Side-chain swaps in a nanobody designed against a chloramphenicol phosphotransferase-like protein

The target is a chloramphenicol phosphotransferase-like protein from the Colletotrichum graminicola species complex.

Target sequence: MPFFIYINGFPGVGKLTVAKDVCKLIQGSRVFHNHLVIDPVAAMLDRGSEGYDELRAEFRRHALHVIATRPELEDTAFIFTDSRESSAQGSTGVKDYQRAAEVRGVPFISIILHCKLDENLRRLEGRNRGNESGRSTKLIDGKILRRVRENEEVFRCGGELELELDITDMKPSEAARVIVHHAYTMASKKREVPSPRRSQDLSVL

Starting nanobody, numbered sequentially along the chain: QVQLVESGGALVQPGGSLRLSCAASGFTVSNYYMRWYRQAPGKEREWVAGMLGKVGFISYEDSVKGRFTISRDDARNTVYLQMNSLKPEDTAVYYCNVQGRDSYWGQGTQVTVSS

Here is the predicted structure of the unmutated complex.
């Protein structure tokens, strides 16, 4: 039963760790994390340079087009991770994932992971020391994270399909179990909700 | 405003039973991930049980499975923790917690299991 799970939150809160645990609980699912789009672009252009954001959006949209339209992927649940704020640019990025779910015809399950600032800073520092994609992690330090958290809010899709969790004191496995149960339940409700034919029975066939 | 008020903590003998209550106001308990935590003297807080009512999710920490039961009463907007077969190692202050954009905690209620 396919659906898309989109895990959003500030850098370093533990989104990828949770996404991998979610993946273990959903047979045949795949993780598509944000750095799979960022790292190729960062290998060509410096962050903040002219054309960087546009190229990043182009890579993201092409990947999402493949995910949304390839017949061999129609039964695959995708688990995305991202860091998107409530700006116009941030919301545009989230909308690309929402459109991919619409094109595929599957529910879009939005997850927001929160973490208190001190723990977020600790996790970010620990992740930076052990990160396999070292080039991109050099641009995310504690001063940048603190500024982002002070000046921005995480983008919220809203609605019943969205779930927010503070994972400061929550094991990744606990978070993953809640997320998976939420996703399956909400996907089932969406499929089983009666067609909006109007209960008044005044409709002509 | 969000408030959580725990009650029902007491001194009980090993093997005894106790029910904790968490009365919530400012939100509907079934719409949010609700948790019970505990903290023994000199130890860090540990998760005990969690419930997301709107999707029927319930989960327990391994050491309390089969002994503790989390439940809710939507009419009273209250979450419960039924604790059976209590052991001395269950002695702790028990906290109710709600998860969302922010997390909120109650003041805690003391449970003491001693002969």
């Amino acid at each position: 039963m396919p659906f898309f799970i989109y895990i959003n939150g500030f850098p370093g809160v533990g989104k990828l760790t949770v996404a991998k645990d979610v993946c273990k609980l959903i047979q045949g699912s795949r993780v598509f994390h944000n750095h799979l789009v960022i790292d190729p672009v960062a290998a060509m252009l410096d962050r903040g340079s002219e054309g960087y954001d546009e190229l990043r959006a182009e890579f993201r949209r092409h990947a999402l087009h493949v995910i949304a339209t390839r017949p061999e992927l129609e039964d695959t649940a995708f688990i995305f991770t991202d860091s998107r704020e409530s700006s116009a640019q941030g919301s545009t990025g989230v909308k690309d994932y929402q459109r991919a779910a619409e094109v595929r015809g599957v529910p879009f399950i939005s997850i927001i992971l929160h973490c208190k600032l001190d723990e977020n800073l600790r996790r970010l520092e620990g992740r930076n020391r052990g990160n396999e994609s070292g080039r991109s992690t050099k641009l995310i330090d504690g001063k940048i994270l603190r500024r982002v958290r002070e000046n921005e809010e995480v983008f919220r899709c809203g609605g019943e399909l969205e779930l927010e969790l503070d994972i400061t004191d929550m094991k990744p496995s606990e978070a993953a179990r809640v997320i998976v149960h939420h996703a399956y339940t909400m996907a089932s409700k969406k499929r089983e909700v009666p067609s909006p034919r109007r209960s008044q029975d005044l409709s002509v066939l | 405003q969000v408030q959580l008020v725990e009650s029902g903590g007491a001194l009980v003998q090993p093997g005894g039973s106790l029910r904790l209550s968490c009365a919530a106001s400012g939100f509907t308990v079934s719409n949010y991930y609700m948790r019970w935590y505990r903290q023994a003297p000199g130890k860090e807080r540990e998760w005990v049980a969690g419930m997301l009512g709107k999707v029927g999710f319930i989960s327990y920490e391994d050491s309390v499975k089969g002994r503790f039961t989390i439940s809710r009463d939507d009419a009273r907007n209250t979450v419960y923790l039924q604790m059976n077969s209590l052991k001395p190692e269950d002695t702790a202050v028990y906290y109710c917690n709600v998860q969302g954009r922010d997390s909120y905690w109650g003041q805690g209620t003391q449970v003491t299991v001693s002969s």

Nothing here is measured in a laboratory: every structure and every effect is a computational prediction.

The first variant carries K54Y in the nanobody's CDR2, where Lys54 rests against the target's Met186. Predicted affinity is lower than for the starting design, which remains the baseline. Tyr54 keeps the Met186 contact and hydrogen-bonds to the target's His182 and Arg198, while other nanobody residues reach Asp201 and Leu205 in the target's C-terminal tail. These added contacts do not explain the decline.

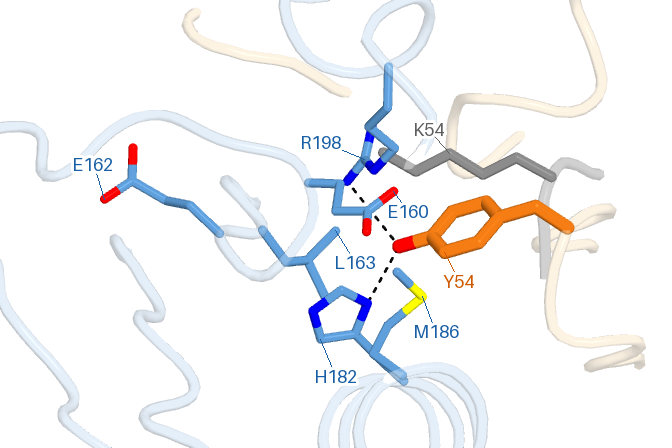
K54Y with the target's His182, Met186 and Arg198; in close-ups the old side chain is gray, the new one orange and target residues blue. Here and below, any dashes link polar atoms that lie close in one sampled model; the description keeps to bonds found in a majority of the models.

K54Y is next combined with V55T and S59A, also in CDR2. Val55 lies on the target's helical residues His181, His182 and Thr185, with a backbone hydrogen bond to His181, and Ser59 hydrogen-bonds to the target's Arg177. This time predicted affinity is higher, and the variant becomes the baseline. Tyr54 hydrogen-bonds to His182 and touches Met186, Thr55 sits against His181 and Thr185, and Ala59 only grazes Arg177. Since K54Y alone is unfavorable, the gain presumably requires one or both of the other swaps.

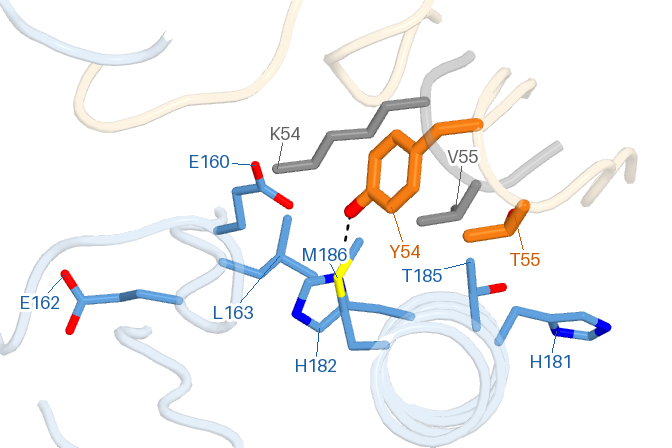
K54Y and V55T with the target's His181, His182, Thr185 and Met186.

T55S trims the side chain lying on the target's His181 and Thr185, while Q99L replaces a CDR3 glutamine that touches the target's Asp166 and Met170 and hydrogen-bonds to the Asp166 backbone. Predicted affinity is much lower, and the nanobody cannot be placed reliably. Serine lacks threonine's methyl group and leucine lacks glutamine's hydrogen-bonding amide, so either loss could be responsible.

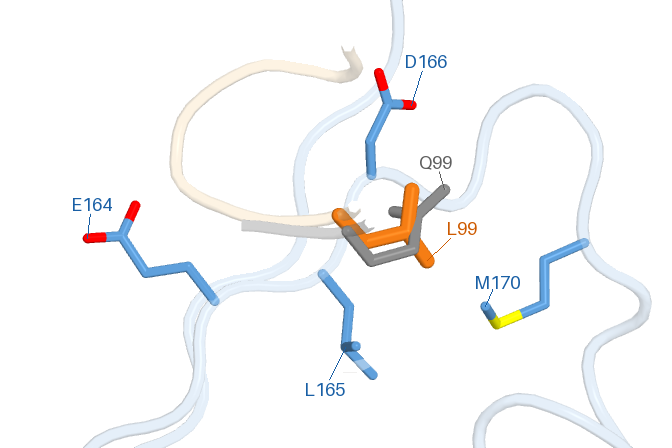
Q99L with the target's Leu165, Asp166 and Met170.

G53A and A59D both alter CDR2, where Gly53 has no consistent contact with the target and Ala59 just reaches its Arg177. The pair gives higher predicted affinity and is carried into the baseline. Asp59 forms a salt bridge with Arg177, Ala53 stays clear of the target, and the nanobody's Ser103 gains a hydrogen bond to the target's Asp166. Charge pairing is the likeliest reason, although an effect of Ala53 on loop shape cannot be excluded.

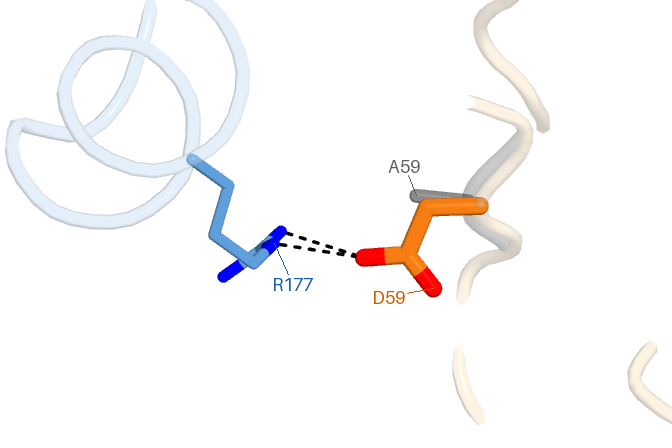
A59D with the target's Arg177.

Three larger aromatic side chains enter with F27W, L52Y and T55Y. In the baseline, Phe27 of CDR1 touches the target's Leu205, Leu52 of CDR2 brushes its Val178 and His182, and Thr55 lies on its His181 and Thr185. The variant has far lower predicted affinity and no dependable binding mode. Extra bulk may crowd CDR2 against the helix, but no swap can be singled out.

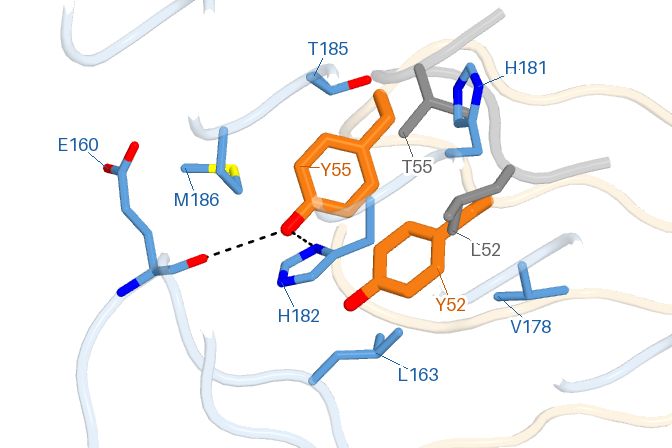
T55Y and L52Y with the target's Val178, His181, His182 and Thr185.

R35L and Y104L put leucine in place of Arg35 in CDR1, which forms a salt bridge with the target's Glu174, and Tyr104 in CDR3, which touches the target's Leu205. Predicted affinity ends up lower. Leu35 scarcely reaches Met170 and Glu174, and Leu104 makes no lasting contact. The nanobody also loses Tyr33's packing against Glu174, Tyr37's hydrogen bond to the Asp169 backbone and Tyr32's packing against Asp201. Removing the positive charge from this acidic patch plausibly unsettles the neighbors, though Y104L may contribute.

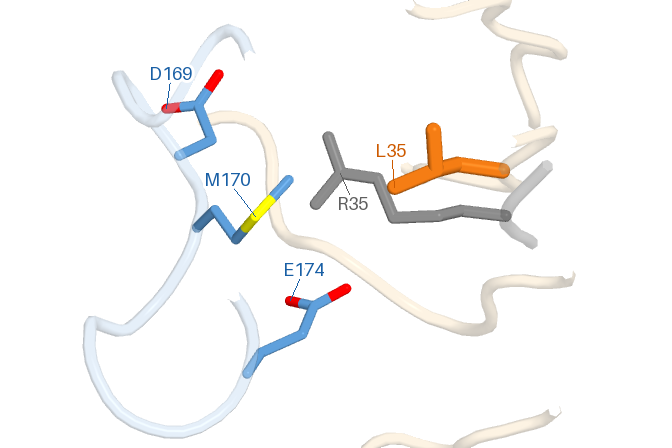
R35L with the target's Asp169, Met170 and Glu174.

In CDR2, L52K replaces the leucine near the target's Val178 and His182, and Y54W replaces the tyrosine that hydrogen-bonds to His182 and also touches Met186 and Arg197. Together they leave predicted affinity much lower, with the complex poorly defined. A charge may be unwelcome beside Val178, and tryptophan is bulkier than tyrosine and lacks its hydroxyl.

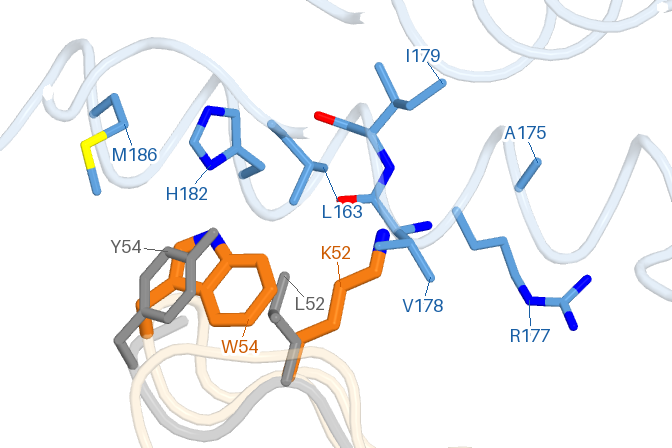
Y54W and L52K, with the variant laid onto the earlier design's pose, near the target's Val178, His182 and Met186.

Another variant combines Y32R, R35S and S103H. Tyr32 of CDR1 lies along the target's Asp201, Leu202 and Leu205, hydrogen-bonding to the first two; Arg35 pairs with the target's Glu174; and Ser103 of CDR3 hydrogen-bonds to its Asp166. The result is lower predicted affinity. His103 still bonds to Asp166, but neither Arg32 nor Ser35 holds a contact. The nanobody shifts, and its Val2, Tyr33 and Gln99 stop packing against Leu205, Glu174 and Met170, respectively. The missing Glu174 salt bridge, shared with the R35L variant, is a likely cause.

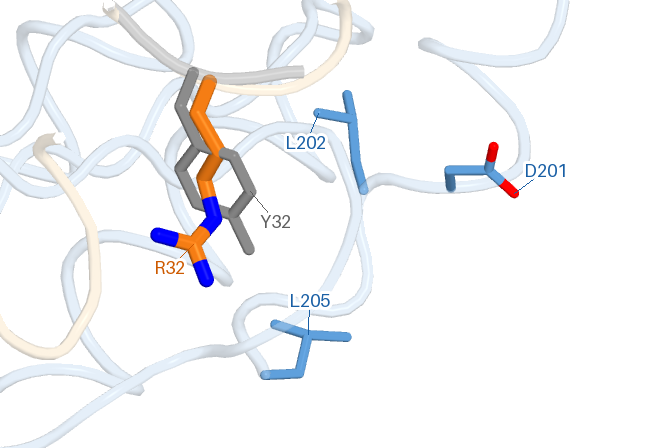
Y32R with the target's Asp201, Leu202 and Leu205.

G100R changes a CDR3 glycine that lightly touches the target's strand residues His114, Glu164, Leu165 and Asp166, as well as Leu205. Predicted affinity is far lower with this single swap. Arg100 only grazes Glu164, and the nanobody moves: its Arg101 comes against Glu164, while its Tyr33 leaves Leu165 and its Val2 and Tyr32 lose packing against the tail. Despite the nearby acidic residues, the site probably lacks room for a side chain or needs a backbone shape that glycine allows.

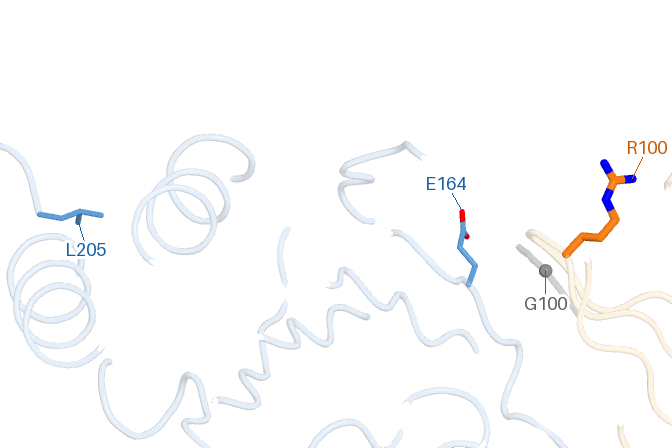
G100R with the target's Glu164 and Leu205.

Y32N shortens the tyrosine lying along the target's tail, and G100I adds a branched hydrophobic group at the glycine facing the target's Glu164 to Asp166. Much lower predicted affinity follows, and no convincing arrangement of the chains emerges. In light of G100R, crowding at position 100 is a plausible cause, though Y32N is not tested separately.

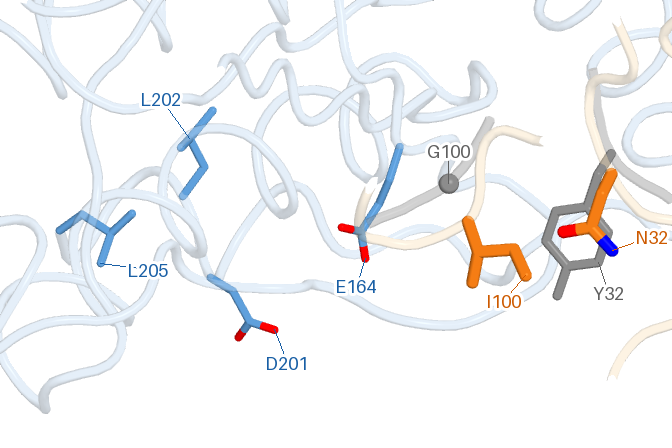
Y32N and G100I with the target's Glu164, Asp201, Leu202 and Leu205.

T55D puts a negative charge in place of the threonine resting on the target's His181 and Thr185. On its own, it makes predicted affinity much lower and leaves the nanobody's position uncertain. Valine and threonine, both accommodated here, are neutral and branch at the beta carbon. Aspartate has neither property and would probably be costly to shield from water against the helix.

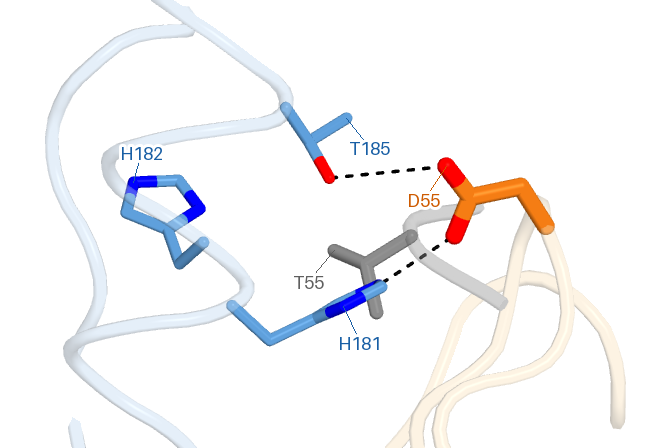
T55D with the target's His181, His182 and Thr185.

L52N substitutes a polar side chain of similar size for the leucine that only brushes the target's Val178 and His182. Predicted affinity is far lower, and no trustworthy complex is obtained. Such light contacts hardly account for so large an effect. Leu52 may instead support the shape of CDR2 or help exclude water beside Val178.

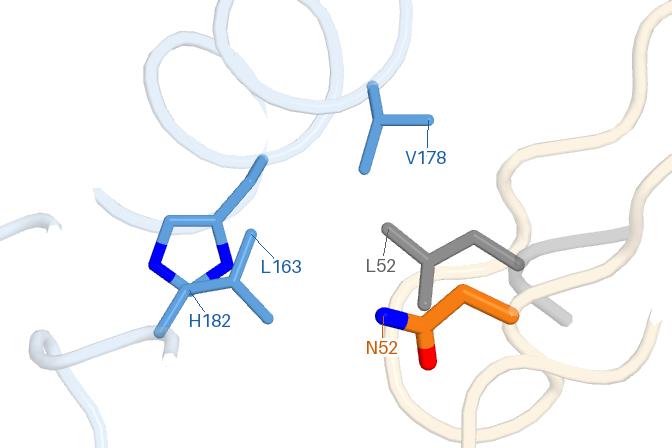
L52N with the target's Leu163, Val178 and His182.

Y32N, L52S and G100I together alter the tyrosine on the target's tail, the leucine beside its Val178 and the glycine against its strand. Relative to the baseline, predicted affinity is much lower, again without a reliable placement. Y32N with G100I already behaves this way, so the variant says little about Ser52 except that it offers no rescue.

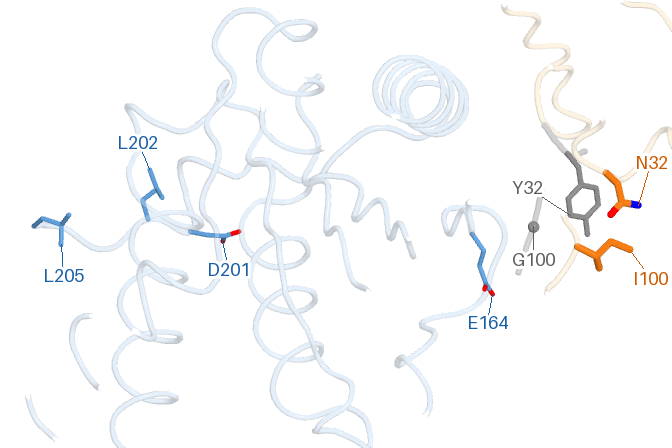
Y32N and G100I beside the target's Glu164 and tail residues Asp201, Leu202 and Leu205.

G100T and Y104W enlarge two CDR3 residues, the glycine near the target's Glu164 to Asp166 and the tyrosine on its Leu205. These swaps yield far lower predicted affinity. Thr100 just reaches Glu164, and Trp104 finds no stable partner. As the nanobody shifts, its Arg35 bonds to the Asp166 backbone and its Gln99 meets Glu164, but Tyr33's packing on Glu174 and contacts with the tail are lost. The resemblance to G100R suggests that even threonine is too large at position 100.

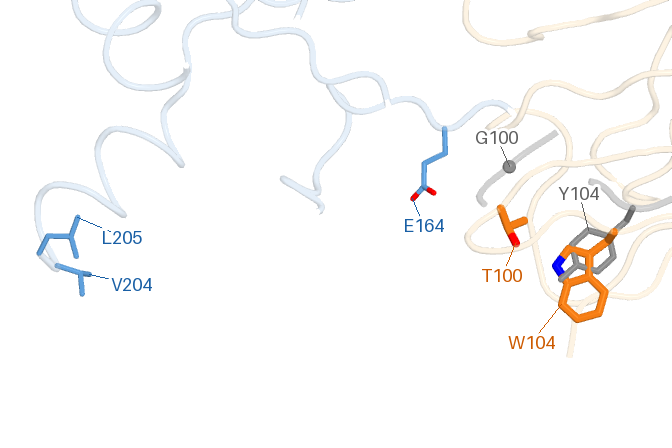
G100T and Y104W with the target's Glu164, Val204 and Leu205.

Y33H, T55M and G100R span all three CDRs. Tyr33 sits among the target's Leu165, Met170, Glu174 and Val178 and hydrogen-bonds to Glu174, Thr55 lies on its His181 and Thr185, and Gly100 faces its strand. For this combination predicted affinity is much lower, and the binding mode is unresolved. G100R alone causes a large decline, so the effects of histidine and methionine remain unknown.

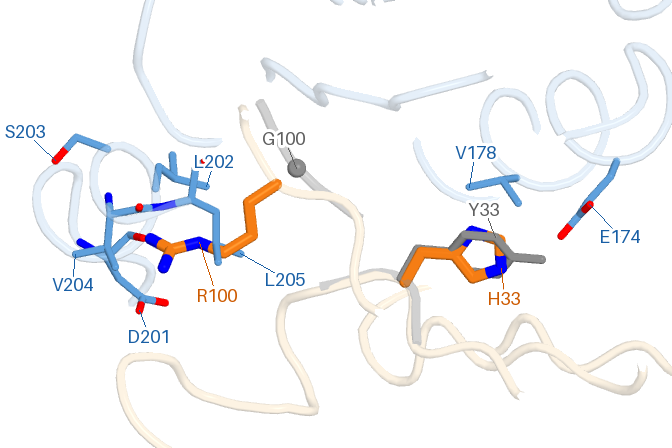
Y33H and G100R, with the variant laid onto the earlier design's pose, near the target's Glu174, Val178 and Asp201 to Leu205.

T55F and Y104K replace the threonine on the target's His181 and Thr185 and the tyrosine on its Leu205. Predicted affinity is far lower. The nanobody docks differently, with Phe55 against the target's Arg61, Leu64, His65, Arg99 and Ala100, and Lys104 lacking a steady contact. The ring may not fit the original site, although the lysine could share responsibility.

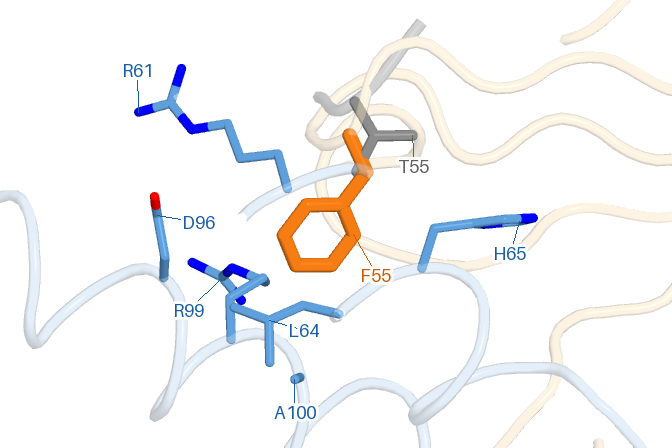
T55F, with the old binder laid onto the new pose, near the target's Arg61, Leu64, His65, Arg99 and Ala100.

Y32R, made alone, replaces the tyrosine that lies on the target's Asp201, Leu202 and Leu205 and hydrogen-bonds to the first two. Predicted affinity is higher, and this variant becomes the baseline. Arg32 has no persistent target contact, and the nanobody's Val2 and Tyr104 let go of Leu205, while its Arg35 gains a hydrogen bond to the target's Asp169 backbone. The contacts do not fully explain the gain, but the tail appears dispensable. The earlier decline with Y32R, R35S and S103H therefore probably arises from the latter two swaps.

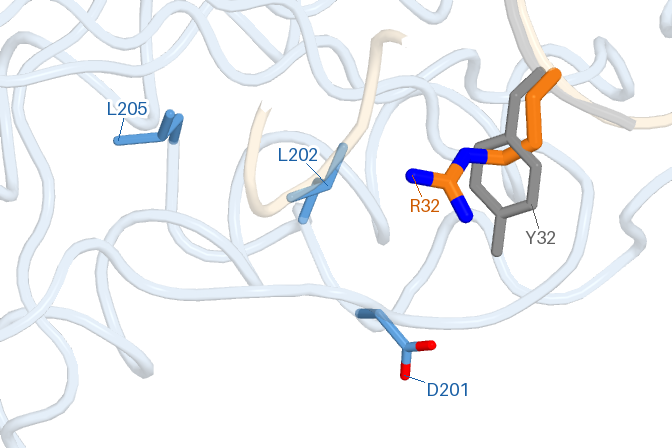
Y32R with the target's Asp201, Leu202 and Leu205.

This is the best design overall. It differs from the start by Y32R, G53A, K54Y, V55T and S59D, has much higher predicted affinity, and forms a confidently modelled interface.

Final nanobody: QVQLVESGGALVQPGGSLRLSCAASGFTVSNRYMRWYRQAPGKEREWVAGMLAYTGFIDYEDSVKGRFTISRDDARNTVYLQMNSLKPEDTAVYYCNVQGRDSYWGQGTQVTVSS

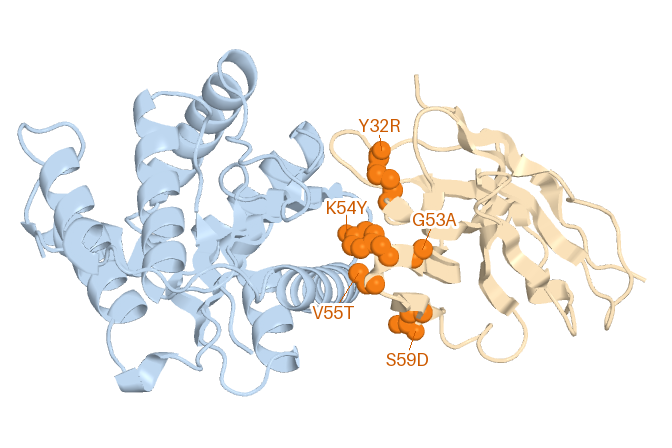
The final complex, with the target pale blue, the nanobody pale orange and side chains that differ from the start shown as orange spheres.

The predictions favor a binder that covers the target's helix from Glu174 to Met186 and the neighboring stretch from Glu164 to Met170. Glu174 is central, taking a salt bridge from the nanobody's Arg35 and hydrogen bonds from Tyr33 and Trp47. Tyr33 also covers the hydrophobic Leu165, Met170 and Val178, while framework residues Tyr37 and Arg45 engage Asp169. In CDR3, Gln99 bonds to the Asp166 backbone, Ser103 rests on Asp166, and Arg101 pairs with Glu164, albeit near the like-charged Arg156.

Along the helix, the favored nanobody has an acidic residue at position 59 opposite Arg177, the Phe57 ring across Arg177, Val178 and His181, a small, neutral, branched residue at 55, and leucine at 52. Tyr54 serves against His182 and Met186 only in combination with other swaps. The predictions argue against replacing Gly100, putting aspartate at 55 or asparagine at 52, and, less directly, against losing Arg35 or adding bulk at 52 and 55. Extra contacts with the target's C-terminal tail are no guide to higher predicted affinity.